The target is a NIPSNAP domain-containing protein from Pseudonocardiaceae, possibly a single domain of it. Its site spans helices, strands and a loop, mixing hydrophobic side chains with charged ones.

Target sequence: MEFRCIKVRLHPGRRARAVEWMRSFGERYSEAVEAMNNNGLRHEVVFLGSDADGDYLLMMQASDDFAATTRAFLNSTLPIDREALAVLDDIGERGQELPVLVQLHANE

We start from a helical minibinder of 71 residues: DFAYFFFLLIFNALGQDSKDLKKLAERVREEYEEKKENGEITEEDYKDFVEPAVKILKELAEIRKKRAEAQ

Computed backbone of the complex, before any changes:
């Protein structure tokens, strides 16, 4: 299982739109899961943060093979994936990957 | 790695206007078409990563153009 985290700085005033977008995945849960199964994402968790420079999202993802996940996402024709690109483009000012420092897994 | 570059390319496109996105898409297409011809990347890598990434950048450019025209 590989992890990555993308920090997306939001344009000023886009906090409410970002929250609305994220909550829409709850309403479209089956569609969101279908997209994740298509690209091999095992987990996706999105956090909202704030600092002196404004608001941001932290998008944490887990996949067994991110190269395969990237290939599938880039080639996806699923509406939810194309809509996500459009919304991210509208609300996001810039993106930055944050490094993973440690990865711990408890036995079940 | 090659897949990682194209993943980050989408995030690096954030905040650019429609004309800049179109220029970026054409630069990526031209550069990687040359790399494919020179054997620096495989035809599969070009088809699976370069073509869809260029298509996405052009789609975003069109979305931004329509957004600007609608105001």
């Amino acid at each position: 299982m590989e992890f990555r985290c993308i920090k997306v700085r939001l344009h000023p005033g886009r906090r409410a739109r970002a929250v609305e977008w994220m909550r829409s995945f709850g309403e479209r849960y089956s569609e969101a899961v279908e997209a994740m199964n298509n690209n091999g994402l095992r987990h996706e968790v999105v956090f909202l943060g704030s600092d002196a420079d404004g608001d941001y999202l932290l998008m944490m993802q887990a996949s067994d093979d991110f190269a395969a996940t990237t290939r599938a996402f880039l080639n996806s024709t699923l509406p939810i994936d194309r809509e996500a690109l459009a919304v991210l483009d509208d609300i996001g000012e810039r993106g930055q990957e944050l490094p993973v420092l440690v990865q711990l897994h408890a036995n079940e | 790695d090659f897949a990682y570059f194209f993943f980050l390319l989408i995030f690096n496109a954030l905040g650019q206007d429609s004309k800049d996105l179109k220029k970026l898409a054409e630069r990526v297409r031209e550069e990687y078409e040359e790399k494919k011809e020179n054997g620096e990347i495989t035809e599969e890598d070009y088809k699976d990563f370069v073509e869809p990434a260029v298509k996405i950048l052009k789609e975003l450019a069109e979305i931004r153009k329509k957004r600007a025209e609608a105001q």

Every structure and every shift in binding here is computed, not measured. Each candidate changes the binder of the moment, the best so far, which we call the incumbent.

## Candidate 1

Q: Should A3→P + L14→F go into affinity maturation?

A: Optional; predicted binding seems unaffected, so the incumbent stays. In the binder's first helix, proline rests against target A67 and T70, as alanine does. In the following loop, phenylalanine keeps target L88 and G92 but trades R94 for D89 and E93. The binder shifts, and its I63 leaves target A86.

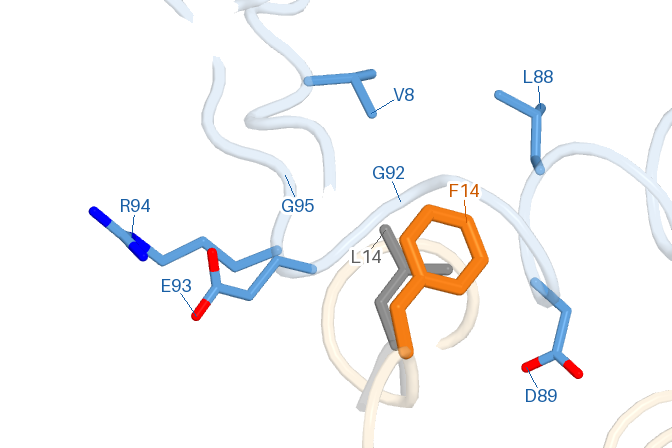
L14→F, with the old side chain gray, the new one orange, and target residues including L88, D89 and G92 blue. In every panel, a dashed line is a polar contact in that particular model; the discussion ignores those that don't recur across predictions.

## Candidate 2

Q: Does L14→Y help, hurt, or come out neutral?

A: Neutral, by prediction, and we keep leucine. Tyrosine holds target L88 and G92 while exchanging R94 for D89. In this design, an aromatic ring seems an adequate substitute at 14.

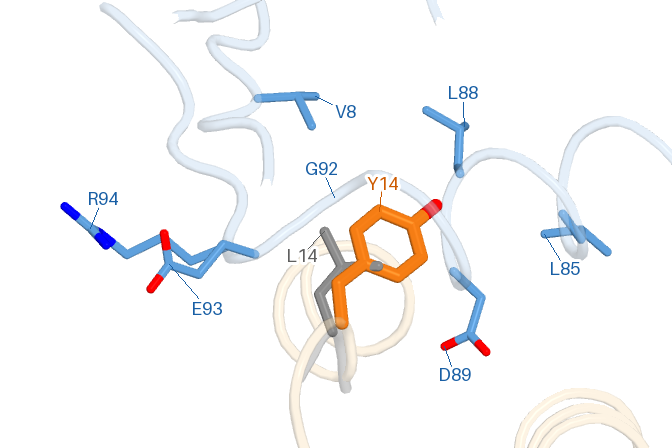
L14→Y beside target L88, D89, G92 and R94.

## Candidate 3

Q: Is E44→A a downgrade from the incumbent?

A: No, it is modelled as a lateral move, and is not adopted. This glutamate in the binder's third helix only grazes target R71, so there is probably little to lose when alanine makes no lasting contact.

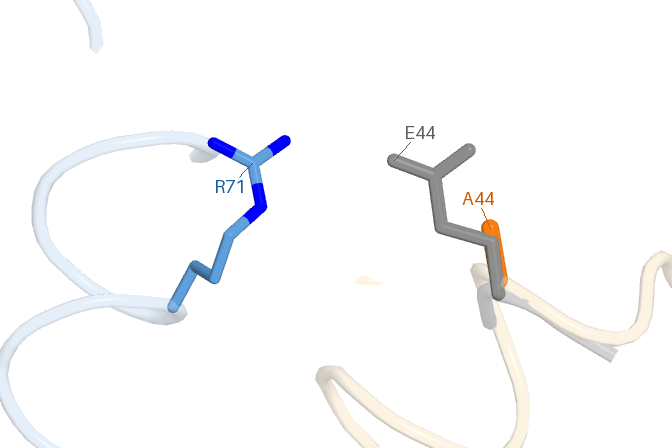
E44→A with target R71.

## Candidate 4

Q: What does F11→Y do to affinity?

A: Predicted affinity increases, giving a new incumbent. In the first helix, phenylalanine lies against target I6, V8 and L88. Tyrosine keeps I6 and L88, gives up V8, hydrogen-bonds to Q61 and forms a backbone-to-backbone hydrogen bond with G95. Binder F7, L14 and F49 also gain target F66, V8 and L74, respectively. The added hydroxyl plausibly finds a polar partner beside the hydrophobic patch and helps seat the helix.

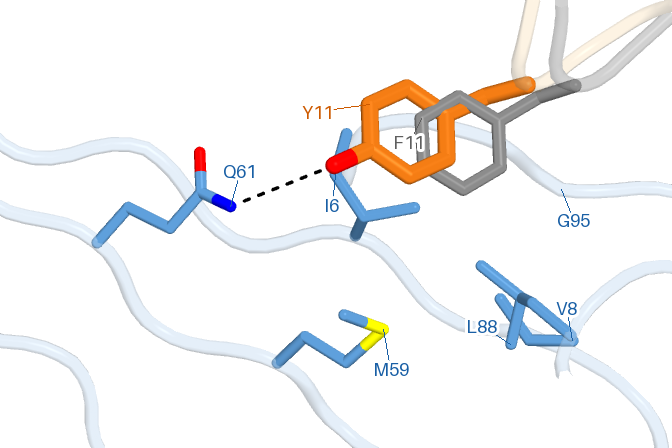
F11→Y among target I6, V8, Q61, L88 and G95.

## Candidate 5

Q: Does Y11→V leave affinity intact?

A: No, computed affinity drops sharply, and tyrosine stays. Valine touches only target G95, losing I6, L88 and both hydrogen bonds. Binder Y4, F7 and F49 lose packing too. A short, branched side chain probably cannot reach the patch, and valine also suits helices poorly.

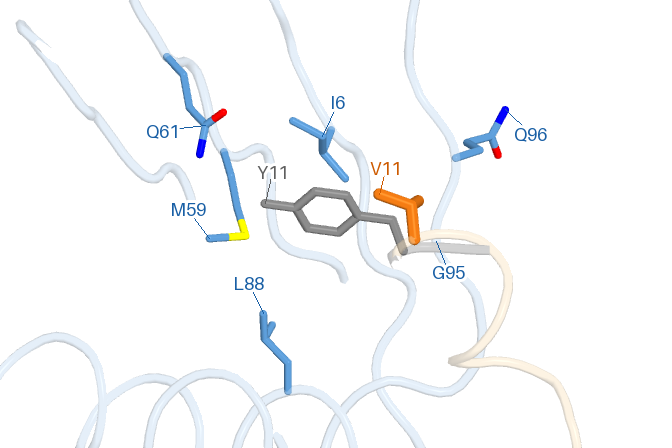
Y11→V with target I6, Q61, L88 and G95.

## Candidate 6

Q: Does F6→W + Y11→F improve binding, or is it a liability?

A: It is a predicted liability, and we drop it. Either ring at first-helix position 6 merely brushes the target. Phenylalanine at 11 regains target V8 but forfeits the bonds to Q61 and G95. Undoing candidate 4 likely explains the decline, though tryptophan may contribute.

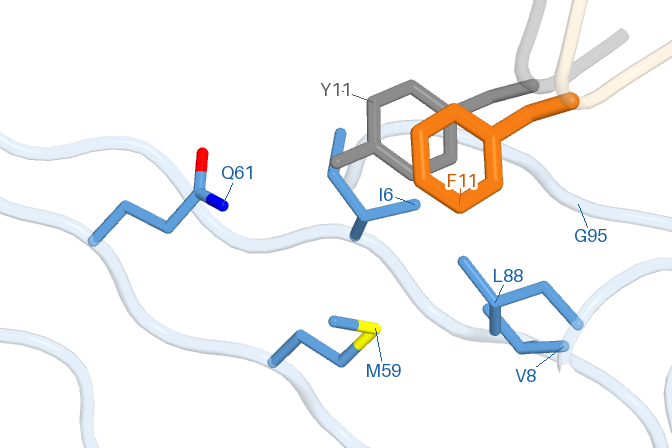
Y11→F among target I6, V8, Q61 and G95.

## Candidate 7

Q: Should A3→P + Y11→M go into affinity maturation?

A: Yes; the pair boosts modelled binding and becomes the incumbent. Proline keeps alanine's contact with target A67. Methionine loses Q61 and L88 but retains I6 and the backbone bond to G95. Binder D1 gains a salt bridge to target R4, Y4 trades target E97 for F66, and F7 trades target R4 for F73.

Flexible methionine may supply the reach valine lacks, and proline often fits a helix's first turn. Neither change is tested alone, so neither gets the credit.

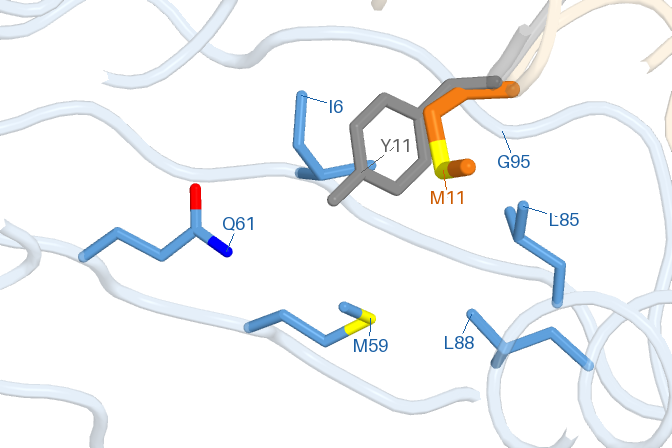
Y11→M with target I6, Q61, L88 and G95.

## Candidate 8

Q: How do we rate Y4→F: helpful, harmful, or neutral?

A: Neutral in the prediction, so the incumbent stands. This first-helix ring keeps target R4 and F66 and adds I6 and E97, while binder R64 loses packing against target D89. The hydroxyl appears dispensable.

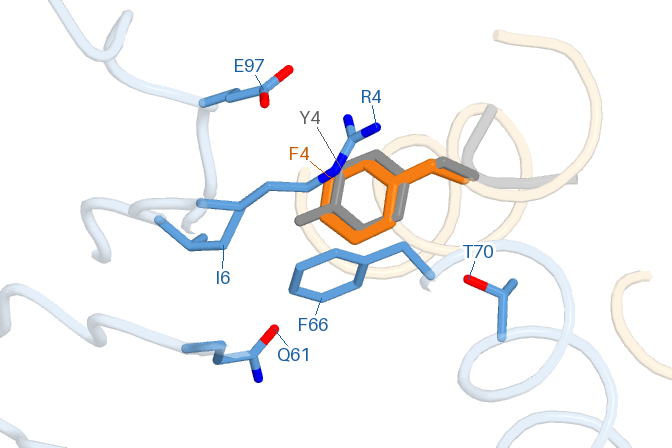
Y4→F beside target R4, I6, F66 and E97.

## Candidate 9

Q: Should we consider L14→Y + L60→F a downgrade?

A: Yes, a large predicted downgrade, and it is discarded. In the incumbent, L14 nestles among target V8, L88, D89 and E93 and bonds to the backbone of R94, while third-helix L60 meets target L85 and D89. The candidate cannot be placed reliably, so it offers no contacts to explain the result. Two larger rings may crowd the site, but tyrosine's earlier tolerance came in another background, and we cannot blame L60→F alone.

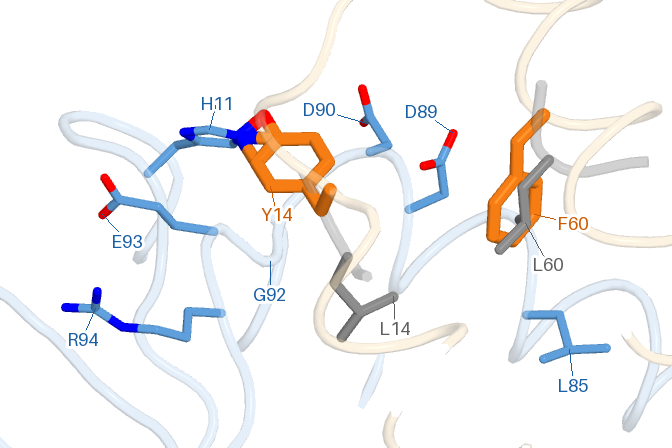
L14→Y + L60→F with target L85, D89, E93 and R94.

## Candidate 10

Q: How does R64→Y affect affinity?

A: Expected affinity decreases, and arginine stays. From the third helix, it forms a salt bridge with target D89, whereas tyrosine finds no stable partner. Binder R67 also loses its bridge to D89. Removing positive charge beside this acidic residue is the likely cost.

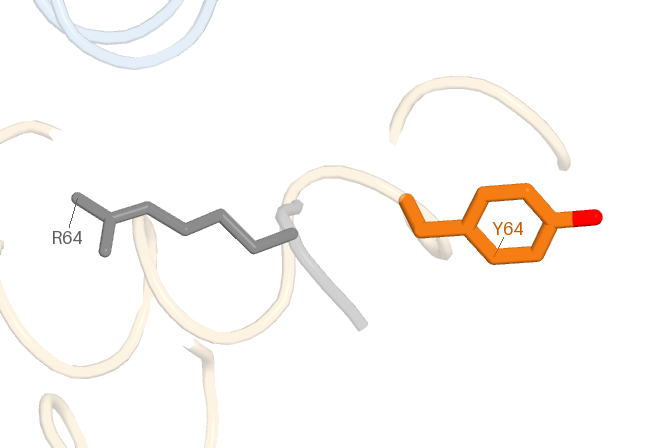
R64→Y, with the old binder laid onto the new pose and no target residue near enough to draw.

## Candidate 11

Q: Does affinity survive R67→K?

A: Yes, predicted affinity is intact, though without a gain the incumbent remains. Near the end of the third helix, arginine bridges target D89 and D90, and lysine only D90. Binder N12 gains a hydrogen bond to target G95, while R64 loses some packing. Either positive side chain seems to serve.

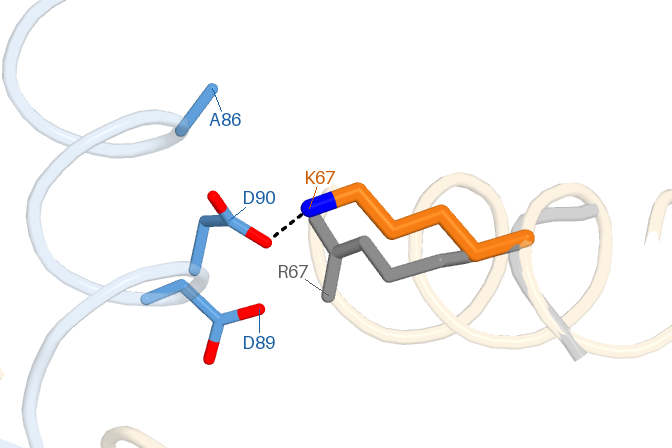
R67→K near target A86, D89 and D90.

## Candidate 12

Q: Is L14→D + D48→Y an improvement or a liability?

A: A severe liability in the model, so neither change is kept. Aspartate loses all of leucine's contacts, and the backbone bonds from binder M11 to target G95 and from binder G15 to target D89 disappear. In the third helix, tyrosine at 48 still contacts target R71 and N75 but cannot form the R71 salt bridge. Either change could be costly.

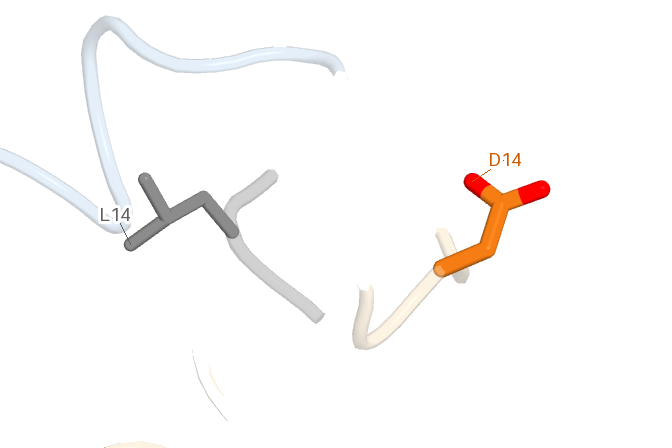
L14→D, with the old binder overlaid on the new pose and no target residue close enough to show.

## Candidate 13

Q: Should L14→K go into affinity maturation?

A: No; it badly undermines predicted binding, and leucine stays. Lysine holds none of leucine's partners, and binder M11 loses target I6. This time position 14 is isolated. Since uncharged rings are tolerated in the starting design, we infer that the surface around target V8 and L88 disfavors charge.

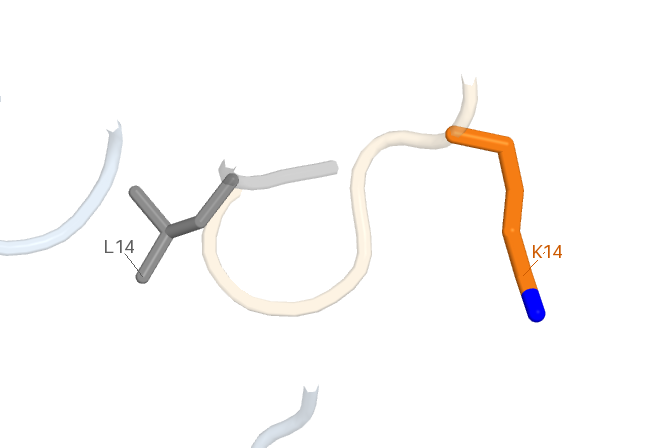
L14→K, with the old binder superposed on the new pose and no target residue within drawing range.

## Candidate 14

Q: Does N12→W help, hurt, or do neither?

A: Neither, as computed, and the incumbent holds. Binder N12 shares a backbone hydrogen bond with target G95, while tryptophan only skims R94 and G95. The contacts do not explain why losing that bond costs so little.

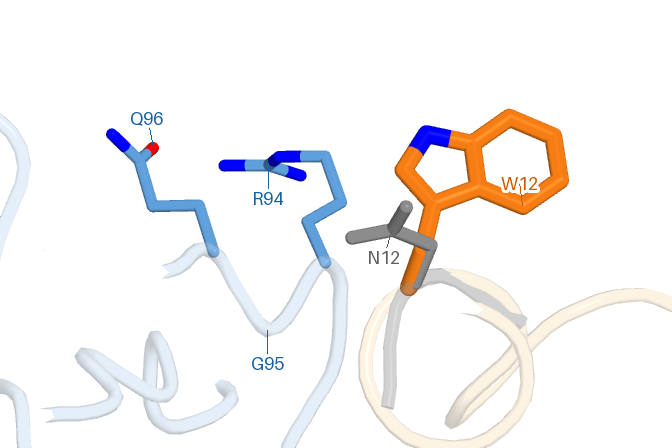
N12→W beside target R94, G95 and Q96.

## Candidate 15

Q: Is L21→K a downgrade from the incumbent?

A: No, it is a predicted upgrade, and it takes over. Leucine in the second helix has no persistent target contact, but lysine forms a salt bridge with D89. Binder P3 also gains target T70, while L60 releases D89. An idle position apparently becomes useful by complementing a nearby charge.

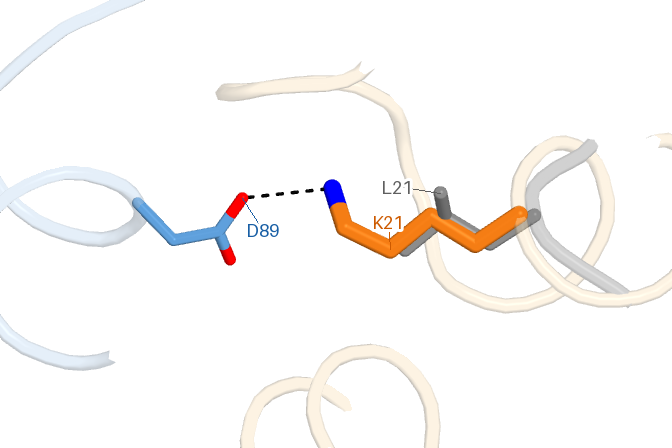
L21→K with target D89.

## Candidate 16

Q: What effect does F49→L have on affinity?

A: None discernible in the prediction, so phenylalanine stays. In the third helix, leucine keeps target R71 but loses T70. Binder D45 gains a salt bridge to R71 and binder L60 meets target A86, which may compensate.

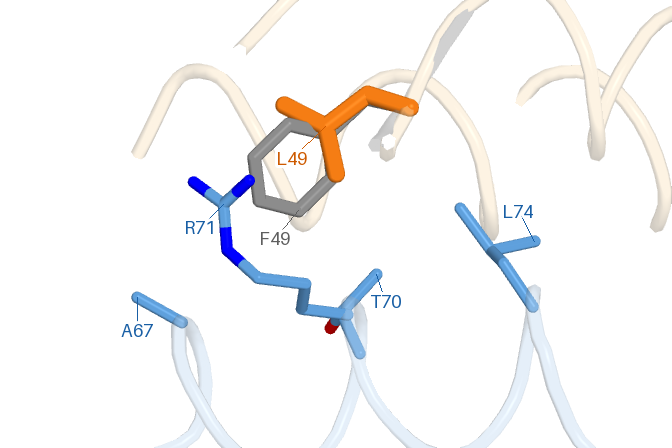
F49→L near target T70, R71 and L74.

## What this target wants

The best design carries A3→P + F11→M + L21→K, and is predicted to bind far better than the start, with a confidently modelled interface.

Final sequence: DFPYFFFLLIMNALGQDSKDKKKLAERVREEYEEKKENGEITEEDYKDFVEPAVKILKELAEIRKKRAEAQ

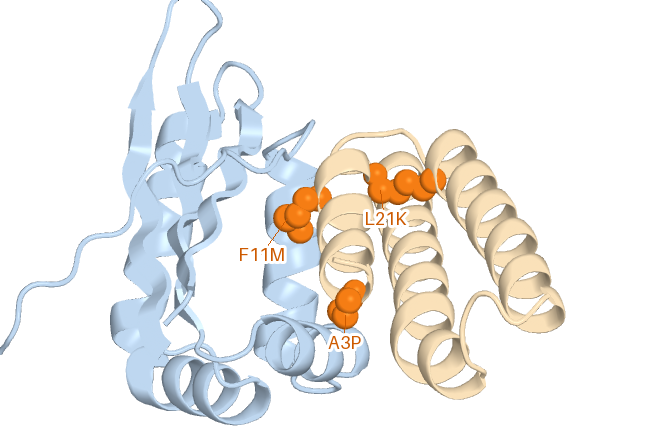
The final complex, with the target pale blue, the binder pale orange, and side chains that differ from the start as orange spheres.

The predictions favor a hydrophobic center. Binder Y4 and F7 cover target I6, F66 and F73, while I56 and L60 meet target L85. Position 11 does best with a long side chain that reaches target I6 while its backbone bonds to G95, as with tyrosine, or methionine alongside P3. Position 14 favors an uncharged, hydrophobic residue against target L88, and nothing tried beats leucine.

Around that center, the predictions favor complementary charges: positive side chains at binder 21, 64 and 67 face target D89 and D90. Acidic binder D1, D48 and E59 pair with target R4, R71 and R82, though none is tested alone. The changes to avoid, by these predictions, are shrinking 11 to valine, putting charge at 14, replacing R64 with a neutral ring, and enlarging 14 and 60 together.